# Designing a nanobody against a Nitrososphaeria multi-ubiquitin domain protein

The target was a multi-ubiquitin domain-containing protein from Nitrososphaeria, possibly just one domain of it.

Target sequence: MELTKVERENKVYVNDKAIVLDKNAITASELLELAGFSSLAYNIYLVLDRKRKKSKLLGENKKIKVETGMRFDATLKQT

Starting nanobody (VHH): QVQLVESGGGLVQAGGSLRLSCAASGSIFSIHFAGWYRQAPGKQRELVATIDSGGITAYADSVKGRFTISRDNAKNTVYLQMNSLKPEDTAVYYCRHSELYGLTPKFYWGQGTQVTVSS

Computed backbone of the complex, before any changes:
Amino acid sequence: MELTKVERENKVYVNDKAIVLDKNAITASELLELAGFSSLAYNIYLVLDRKRKKSKLLGENKKIKVETGMRFDATLKQT
Amino acid sequence: QVQLVESGGGLVQAGGSLRLSCAASGSIFSIHFAGWYRQAPGKQRELVATIDSGGITAYADSVKGRFTISRDNAKNTVYLQMNSLKPEDTAVYYCRHSELYGLTPKFYWGQGTQVTVSS
């Protein structure tokens, strides 16, 4: 018998710091702010491959389907 | 429960100044992130200024050089000093605080304060 929980917490990492999110989908700007970074000051990248240093810049309004174990890099915008 | 109360809005002539305050009351552990947003009639809400836990500030281009965000952690209060006000700054200004409960962030919103800048 398969038990399915409707409420799922997703543990993700922003700049190697763990945060627990209570939703499956958020925008990139929301994720930044939940992690304590200003969307005015920071870009956020989805880490695709840490070993090969591949990451993808996320647009401010891009909706992200959040899954446990996802890693993000928040970096300052160029002045 | 945390409640945020904005104050300091009002009517001011162009070129004037206002200082907004956002006081947090209730059970608050630490301000993780704070920001000021504004919404003018018929427009989407926009982020205007932010301050993080380390005191790093950032501003929307439309207010940079005129607005200054600051915080007083002892009073759990965030301020927005608005100088050289223009009619396009007319809006309801909202503050937002976040707190970090273990690994879980929580956001709190104020009810807003009206700022009206006349020409």
């Amino acid at each position: 018998m398969e038990l399915t929980k409707v409420e799922r917490e997703n543990k993700v990492y922003v700049n190697d710091k763990a945060i627990v999110l209570d939703k499956n989908a958020i925008t990139a700007s929301e994720l930044l702010e939940l992690a304590g970074f200003s969307s005015l000051a920071y870009n956020i990248y989805l880490v695709l491959d840490r070993k090969r240093k591949k990451s993808k810049l996320l647009g401010e309004n891009k909706k992200i389907k959040v899954e446990t174990g996802m890693r993000f890099d928040a970096t300052l915008k160029q002045t | 429960q945390v409640q945020l109360v904005e104050s300091g809005g009002g009517l001011v002539q162009a070129g004037g100044s206002l200082r907004l305050s956002c006081a947090a009351s209730g059970s608050i552990f630490s301000i993780h992130f704070a920001g000021w947003y504004r919404q003018a009639p018929g427009k989407q809400r926009e982020l205007v200024a932010t301050i993080d836990s380390g005191g790093i500030t950032a501003y929307a281009d439309s207010v940079k050089g005129r607005f200054t965000i600051s915080r007083d952690n002892a009073k759990n209060t965030v301020y927005l000093q608005m100088n050289s006000l223009k009619p396009e700054d007319t809006a309801v200004y909202y503050c937002r605080h976040s707190e970090l409960y273990g690994l879980t962030p929580k956001f709190y919103w104020g009810q807003g304060t009206q700022v009206t800048v006349s020409s």

The target site comprised a strand around A18 and V20, a helix carrying E30, E33, L34 and A35, and a loop running on from G36 past L40. Numbering is sequential along each chain rather than by an antibody scheme, and residues are the nanobody's unless marked as the target's.

Initially, CDR3 lay against the strand and helix, while CDR1 covered the junction of helix and loop. CDR2 and framework L47 met the loop, and framework Y37 hydrogen-bonded to target E33. All structures and binding changes here were computed from modelled interfaces, not measured. Each mutant was built on the current lead and compared with it.

## CDR2 and the target's helix and loop

G54D put an acid at a CDR2 position with no stable target contact. Predicted binding was unchanged, and the starting design stayed the lead. The aspartate made no lasting contact either.

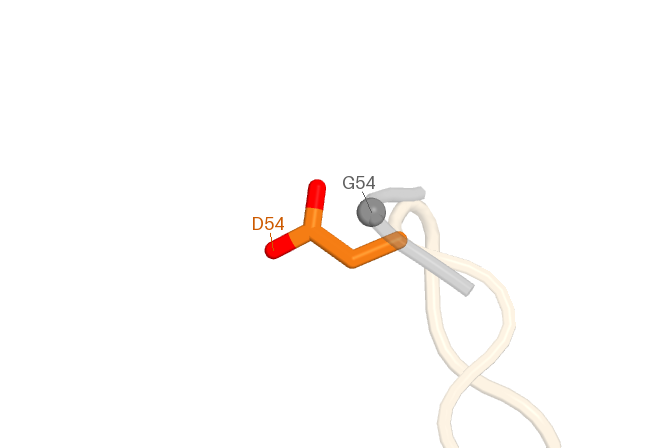
G54D, with no target residue near enough to draw; close-ups show old side chains in gray, new ones in orange and target residues in blue. Only one of the repeated predictions is pictured each time, with dashes for its possible hydrogen bonds; the discussion ignores those that don't recur across predictions.

T50K/R96N replaced T50 in CDR2, which rested against target S38 and hydrogen-bonded to it, and R96 in CDR3, which formed a salt bridge with target E33. The predicted loss was large, and the model found no reliable binding arrangement. Lysine may be too long for the spot and asparagine cannot supply the charge, but their effects could not be separated.

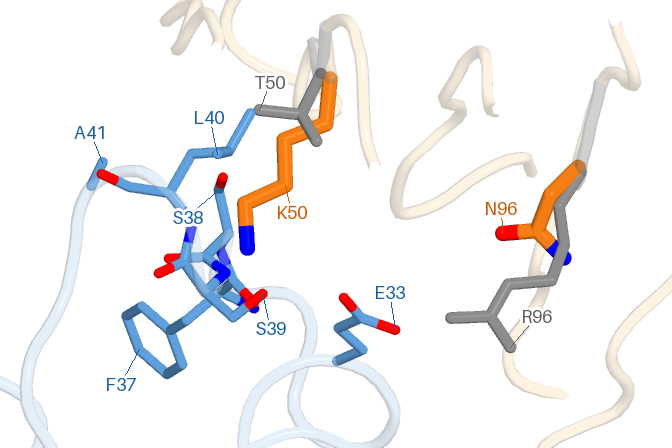
T50K/R96N laid onto the lead's pose, near target E33 and F37 through A41.

S98I changed a CDR3 serine that had no regular contact with the target. The modelled interaction got stronger, and this became the current lead. I98 lay against target E33 and L34, while F107 lost its contacts with both. The branched hydrocarbon probably covered the leucine and the glutamate's nonpolar stem as serine could not.

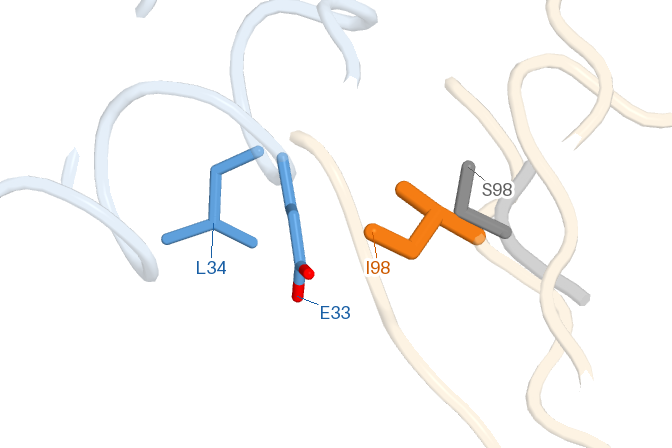
S98I beside target E33 and L34.

H32F replaced a CDR1 histidine that, in the current lead, touched target G36 and hydrogen-bonded to its backbone. Predicted binding improved, so F32 was carried forward with I98. The phenyl ring covered target A35 and G36, and F107 regained target L34. These small residues leave a shallow surface where nonpolar coverage was apparently worth more than the hydrogen bond.

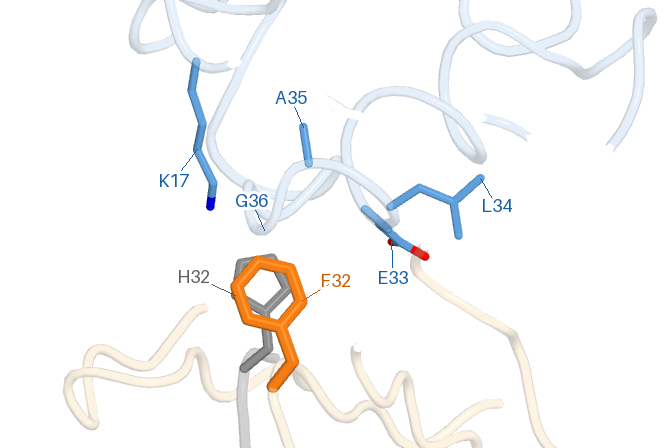
H32F near target A35 and G36, with K17, E33 and L34 also drawn.

## CDR3 along the strand and helix

L103N altered a leucine that leaned on target V20 and shared a backbone hydrogen bond with it. It was predicted to weaken binding and was dropped. The backbone bond survived, but the side-chain packing went, as did a hydrogen bond from T104 to the target's V20 backbone. A polar amide is probably a poor partner for valine.

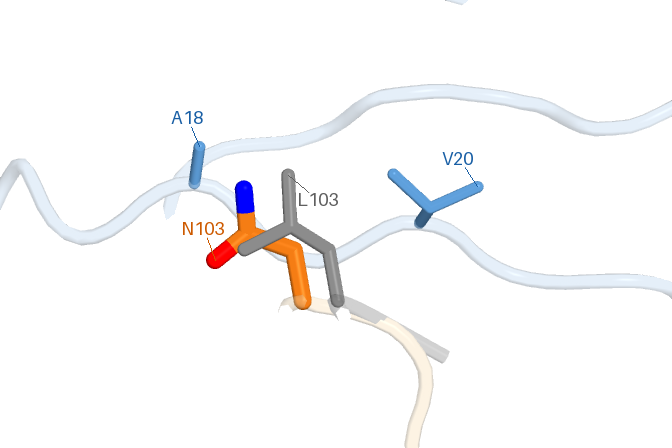
L103N beside target A18 and V20.

Y101V shortened a CDR3 residue with no persistent target contact. The result was a predicted loss, so the lead stood. V101 also stayed clear of the target, while L103 picked up target A18 and T104 lost its bond to target V20. An indirect shift in the loop is possible, though the contacts gave no clear explanation.

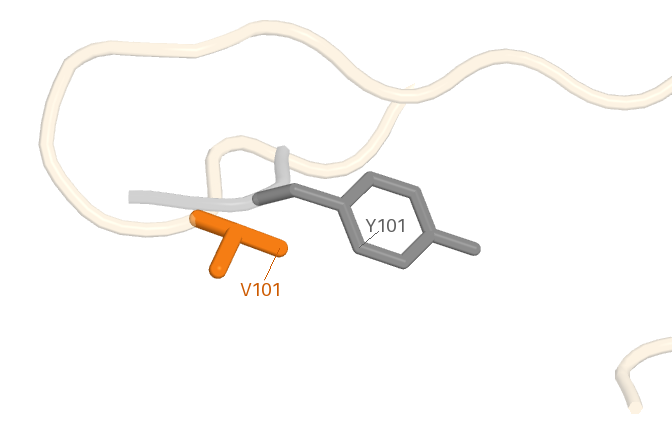
Y101V, with no target residue within drawing range.

I98A/P105L changed two residues that met target L34, with I98 also touching target E33. By the model, this mutant was far less likely to bind, and it had no trustworthy placement. Alanine presumably undid the isoleucine's packing, and losing proline may have loosened CDR3, but neither was tested alone.

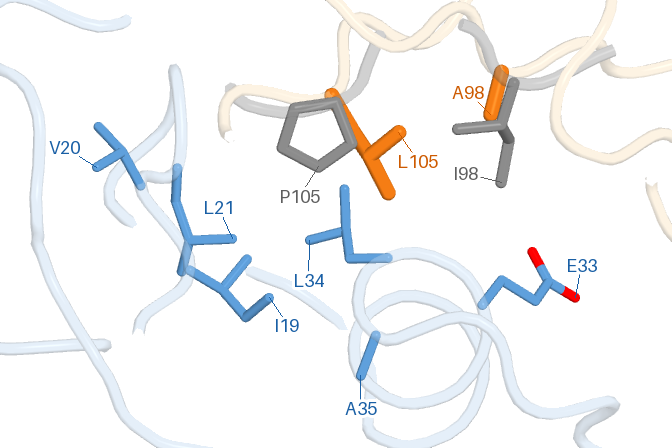
I98A/P105L near target I19 through L21 and E33 through A35.

## CDR1 and the end of CDR3

F33K/F107L replaced two aromatics: F33 in CDR1 spanned target E33, G36, F37 and S38, and F107 touched target E30 and L34. Predicted binding stayed about level, and neither mutation was kept. K33 formed a salt bridge with target E33 and still met target G36 and F37, while L107 retained only target L34. L103 gained target A18, and Y37 lost its hydrogen bond. The new charge pair may have offset the losses.

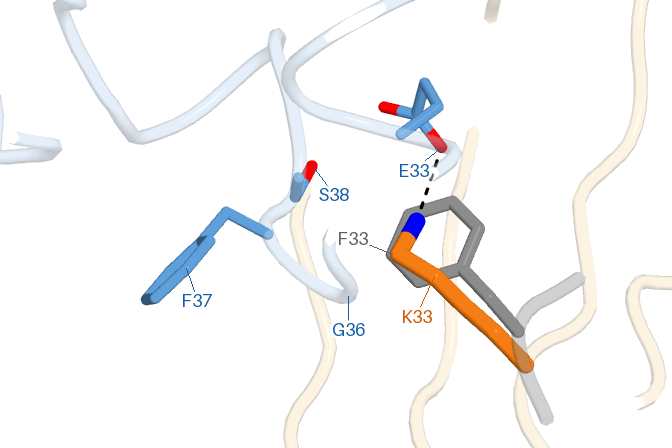
F33K beside target E33, G36, F37 and S38.

P105A/K106R changed the proline against target L34 and a lysine that only grazed target D22. The modelled interaction got much weaker. A105 still reached target L34, R106 had no stable partner, and T104's bond to target V20 disappeared. Proline's ring restricts the backbone, so it may have been holding this stretch in shape.

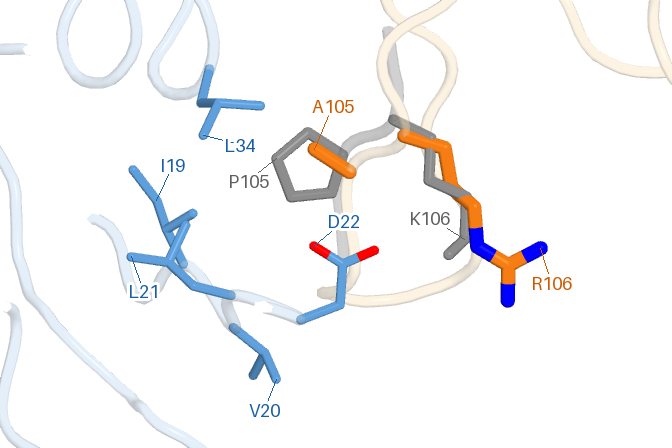
P105A/K106R near target I19 through D22 and L34.

S30G/F107A trimmed a CDR1 serine with no steady contact and the phenylalanine against target E30 and L34. This gave a predicted gain, and both mutations joined the current lead. G30 made no stable contact, A107 only brushed target L34, and L103 gained target A18. Less bulk might have let CDR3 settle, or glycine might have relaxed CDR1; neither mutation could be credited alone.

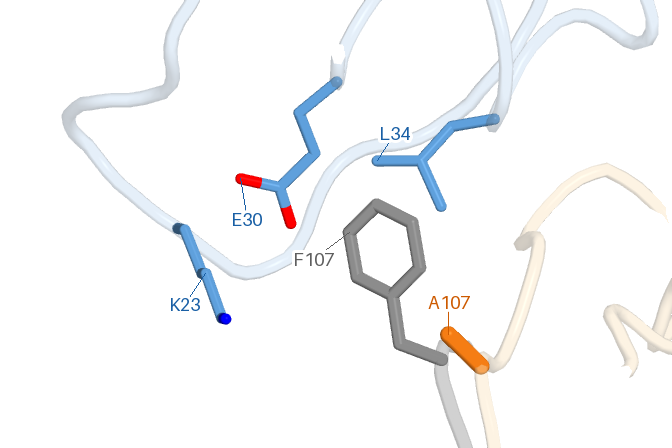
F107A near target K23, E30 and L34.

F33D swapped the ring spanning target E33 and G36 through S38 for a short acid. Predicted binding was sharply reduced, with no dependable docked structure. Aspartate probably both gave up the coverage and repelled target E33. That would fit the earlier tolerance of lysine, which is long and oppositely charged.

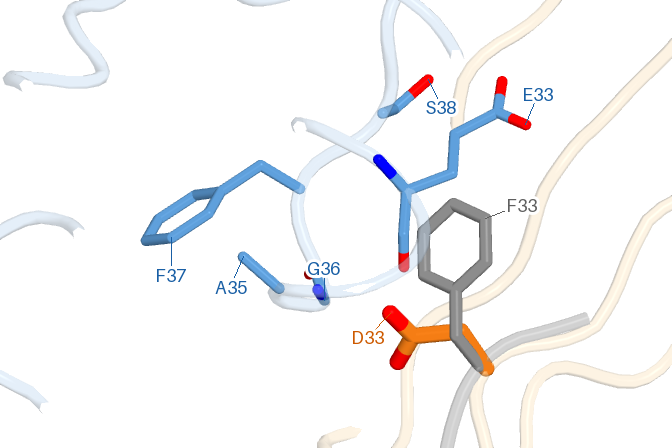
F33D laid onto the lead's pose, near target E33 and A35 through S38.

## CDR3 and the interface margins

K106R came next on its own, again replacing the lysine that skimmed target D22. Predicted binding hardly moved, and the lysine stayed. Arginine found no lasting contact. This pointed to P105A as the likelier cause of the earlier predicted loss, although the lead had changed in between.

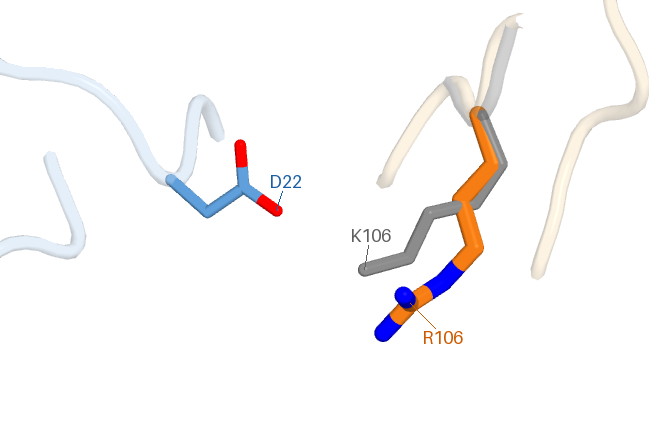
K106R near target D22.

Y101V was repeated on the lead containing G30 and A107, where the tyrosine still had no steady contact. Predicted binding was essentially unchanged, and it was not adopted. Valine again made no stable contact, but T104 kept its hydrogen bond. The earlier penalty may have depended on the background or reflected variation in the model.

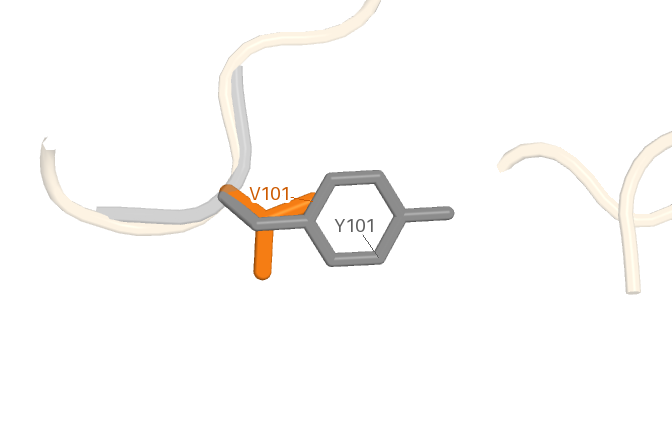
Y101V in the newer lead, with no target residue close enough to show.

F33V/L103W shrank the ring covering target E33 and G36 through S38, and enlarged the leucine against target A18 and V20. A large predicted loss followed. V33 reached only target G36, while W103 met target K11, I19 and V20 and kept the backbone bond. Y37's hydrogen bond, R96's salt bridge with target E33 and T104's bond were all lost. Too little bulk at one position, too much at the other, or both may have unseated the nanobody.

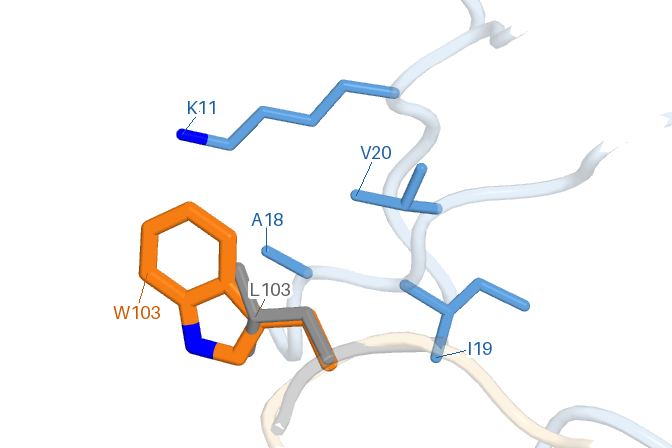
L103W beside target K11, A18, I19 and V20.

## CDR2, CDR1 and CDR3 around the site

I56V shortened a CDR2 side chain that did not regularly touch the target. The modelled interaction was about as strong as before, so the lead was retained. Valine likewise had no steady partner, which would explain the indifference.

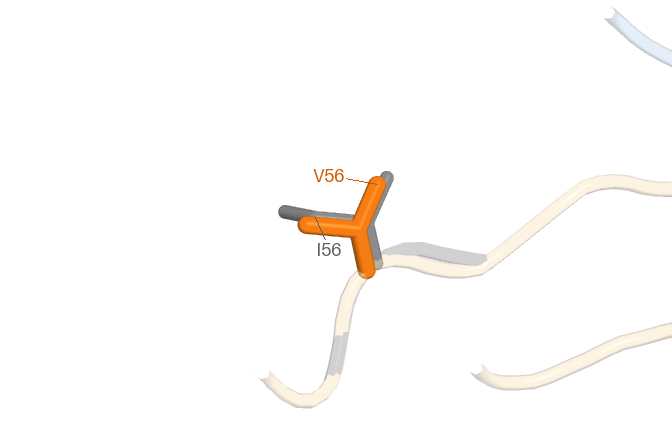
I56V, with no target residue near enough to appear.

F33I/A107L replaced the ring over target E33 and G36 through S38, along with the alanine that brushed target L34. Predicted binding was reduced, and the pair was discarded. I33 touched the same target residues, and L107 still barely reached target L34. However, Y37 and T104 lost their hydrogen bonds, and R96 lost a salt bridge it had by then formed with target E30. Either new shape could have disturbed these polar contacts.

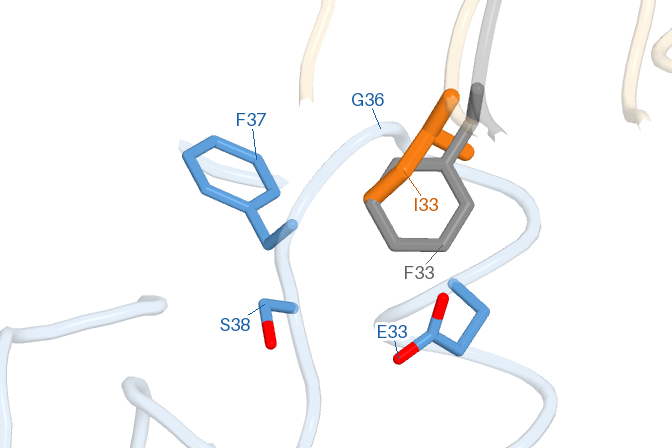
F33I beside target E33, G36, F37 and S38.

E99Y exchanged a CDR3 glutamate lacking stable target contacts for an aromatic. There was no appreciable predicted change, and it was not kept. Tyrosine also made no lasting contact, suggesting that a ring adds little without a surface to rest on.

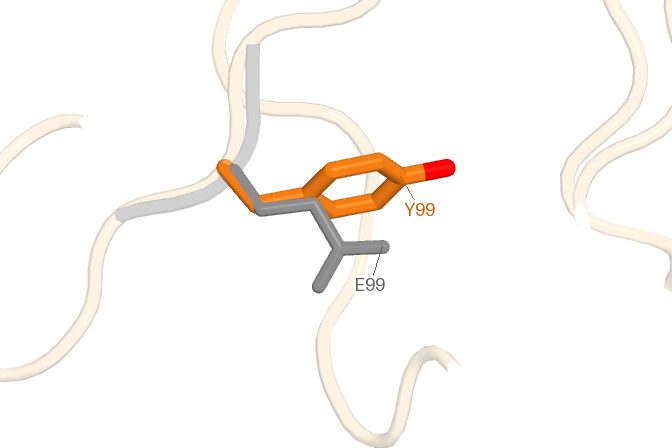
E99Y, with no target residue close enough to draw.

## What the target wants from a binder

The best design was S30G/H32F/S98I/F107A. It had a confidently modelled interface and was predicted to bind far more strongly than the start.

Final sequence: QVQLVESGGGLVQAGGSLRLSCAASGSIFGIFFAGWYRQAPGKQRELVATIDSGGITAYADSVKGRFTISRDNAKNTVYLQMNSLKPEDTAVYYCRHIELYGLTPKAYWGQGTQVTVSS

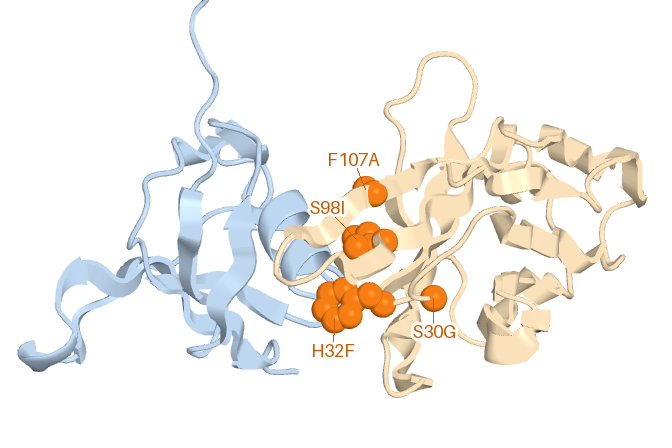
The final complex, with the target pale blue, the nanobody pale orange and side chains differing from the start as orange spheres.

The predictions favored nonpolar coverage of the target helix and its exit: I98 on target E33 and L34, F32 on target A35 and G36, and F33 across target E33 and the loop. Along the strand they favored L103 against target A18 and V20, with P105 beside target L34. T104's hydrogen bond to the target's V20 backbone is worth watching, since its loss repeatedly accompanied weaker predicted binding.

The best model also paired positively charged R96 with target E30 and E33, and kept hydrogen bonds from Y37 to target E33 and from T50 to target S38. L47 and A58 rested against target L40. None of these was mutated alone, so their individual worth remained uncertain.

The predictions argued against an acid at 33, a polar amide at 103 and, on evidence from double mutants only, replacing P105 or putting valine or isoleucine at 33. Position 107 did not need a large side chain, and the substitutions tried at 54, 56, 99, 101 and 106 offered no predicted gain.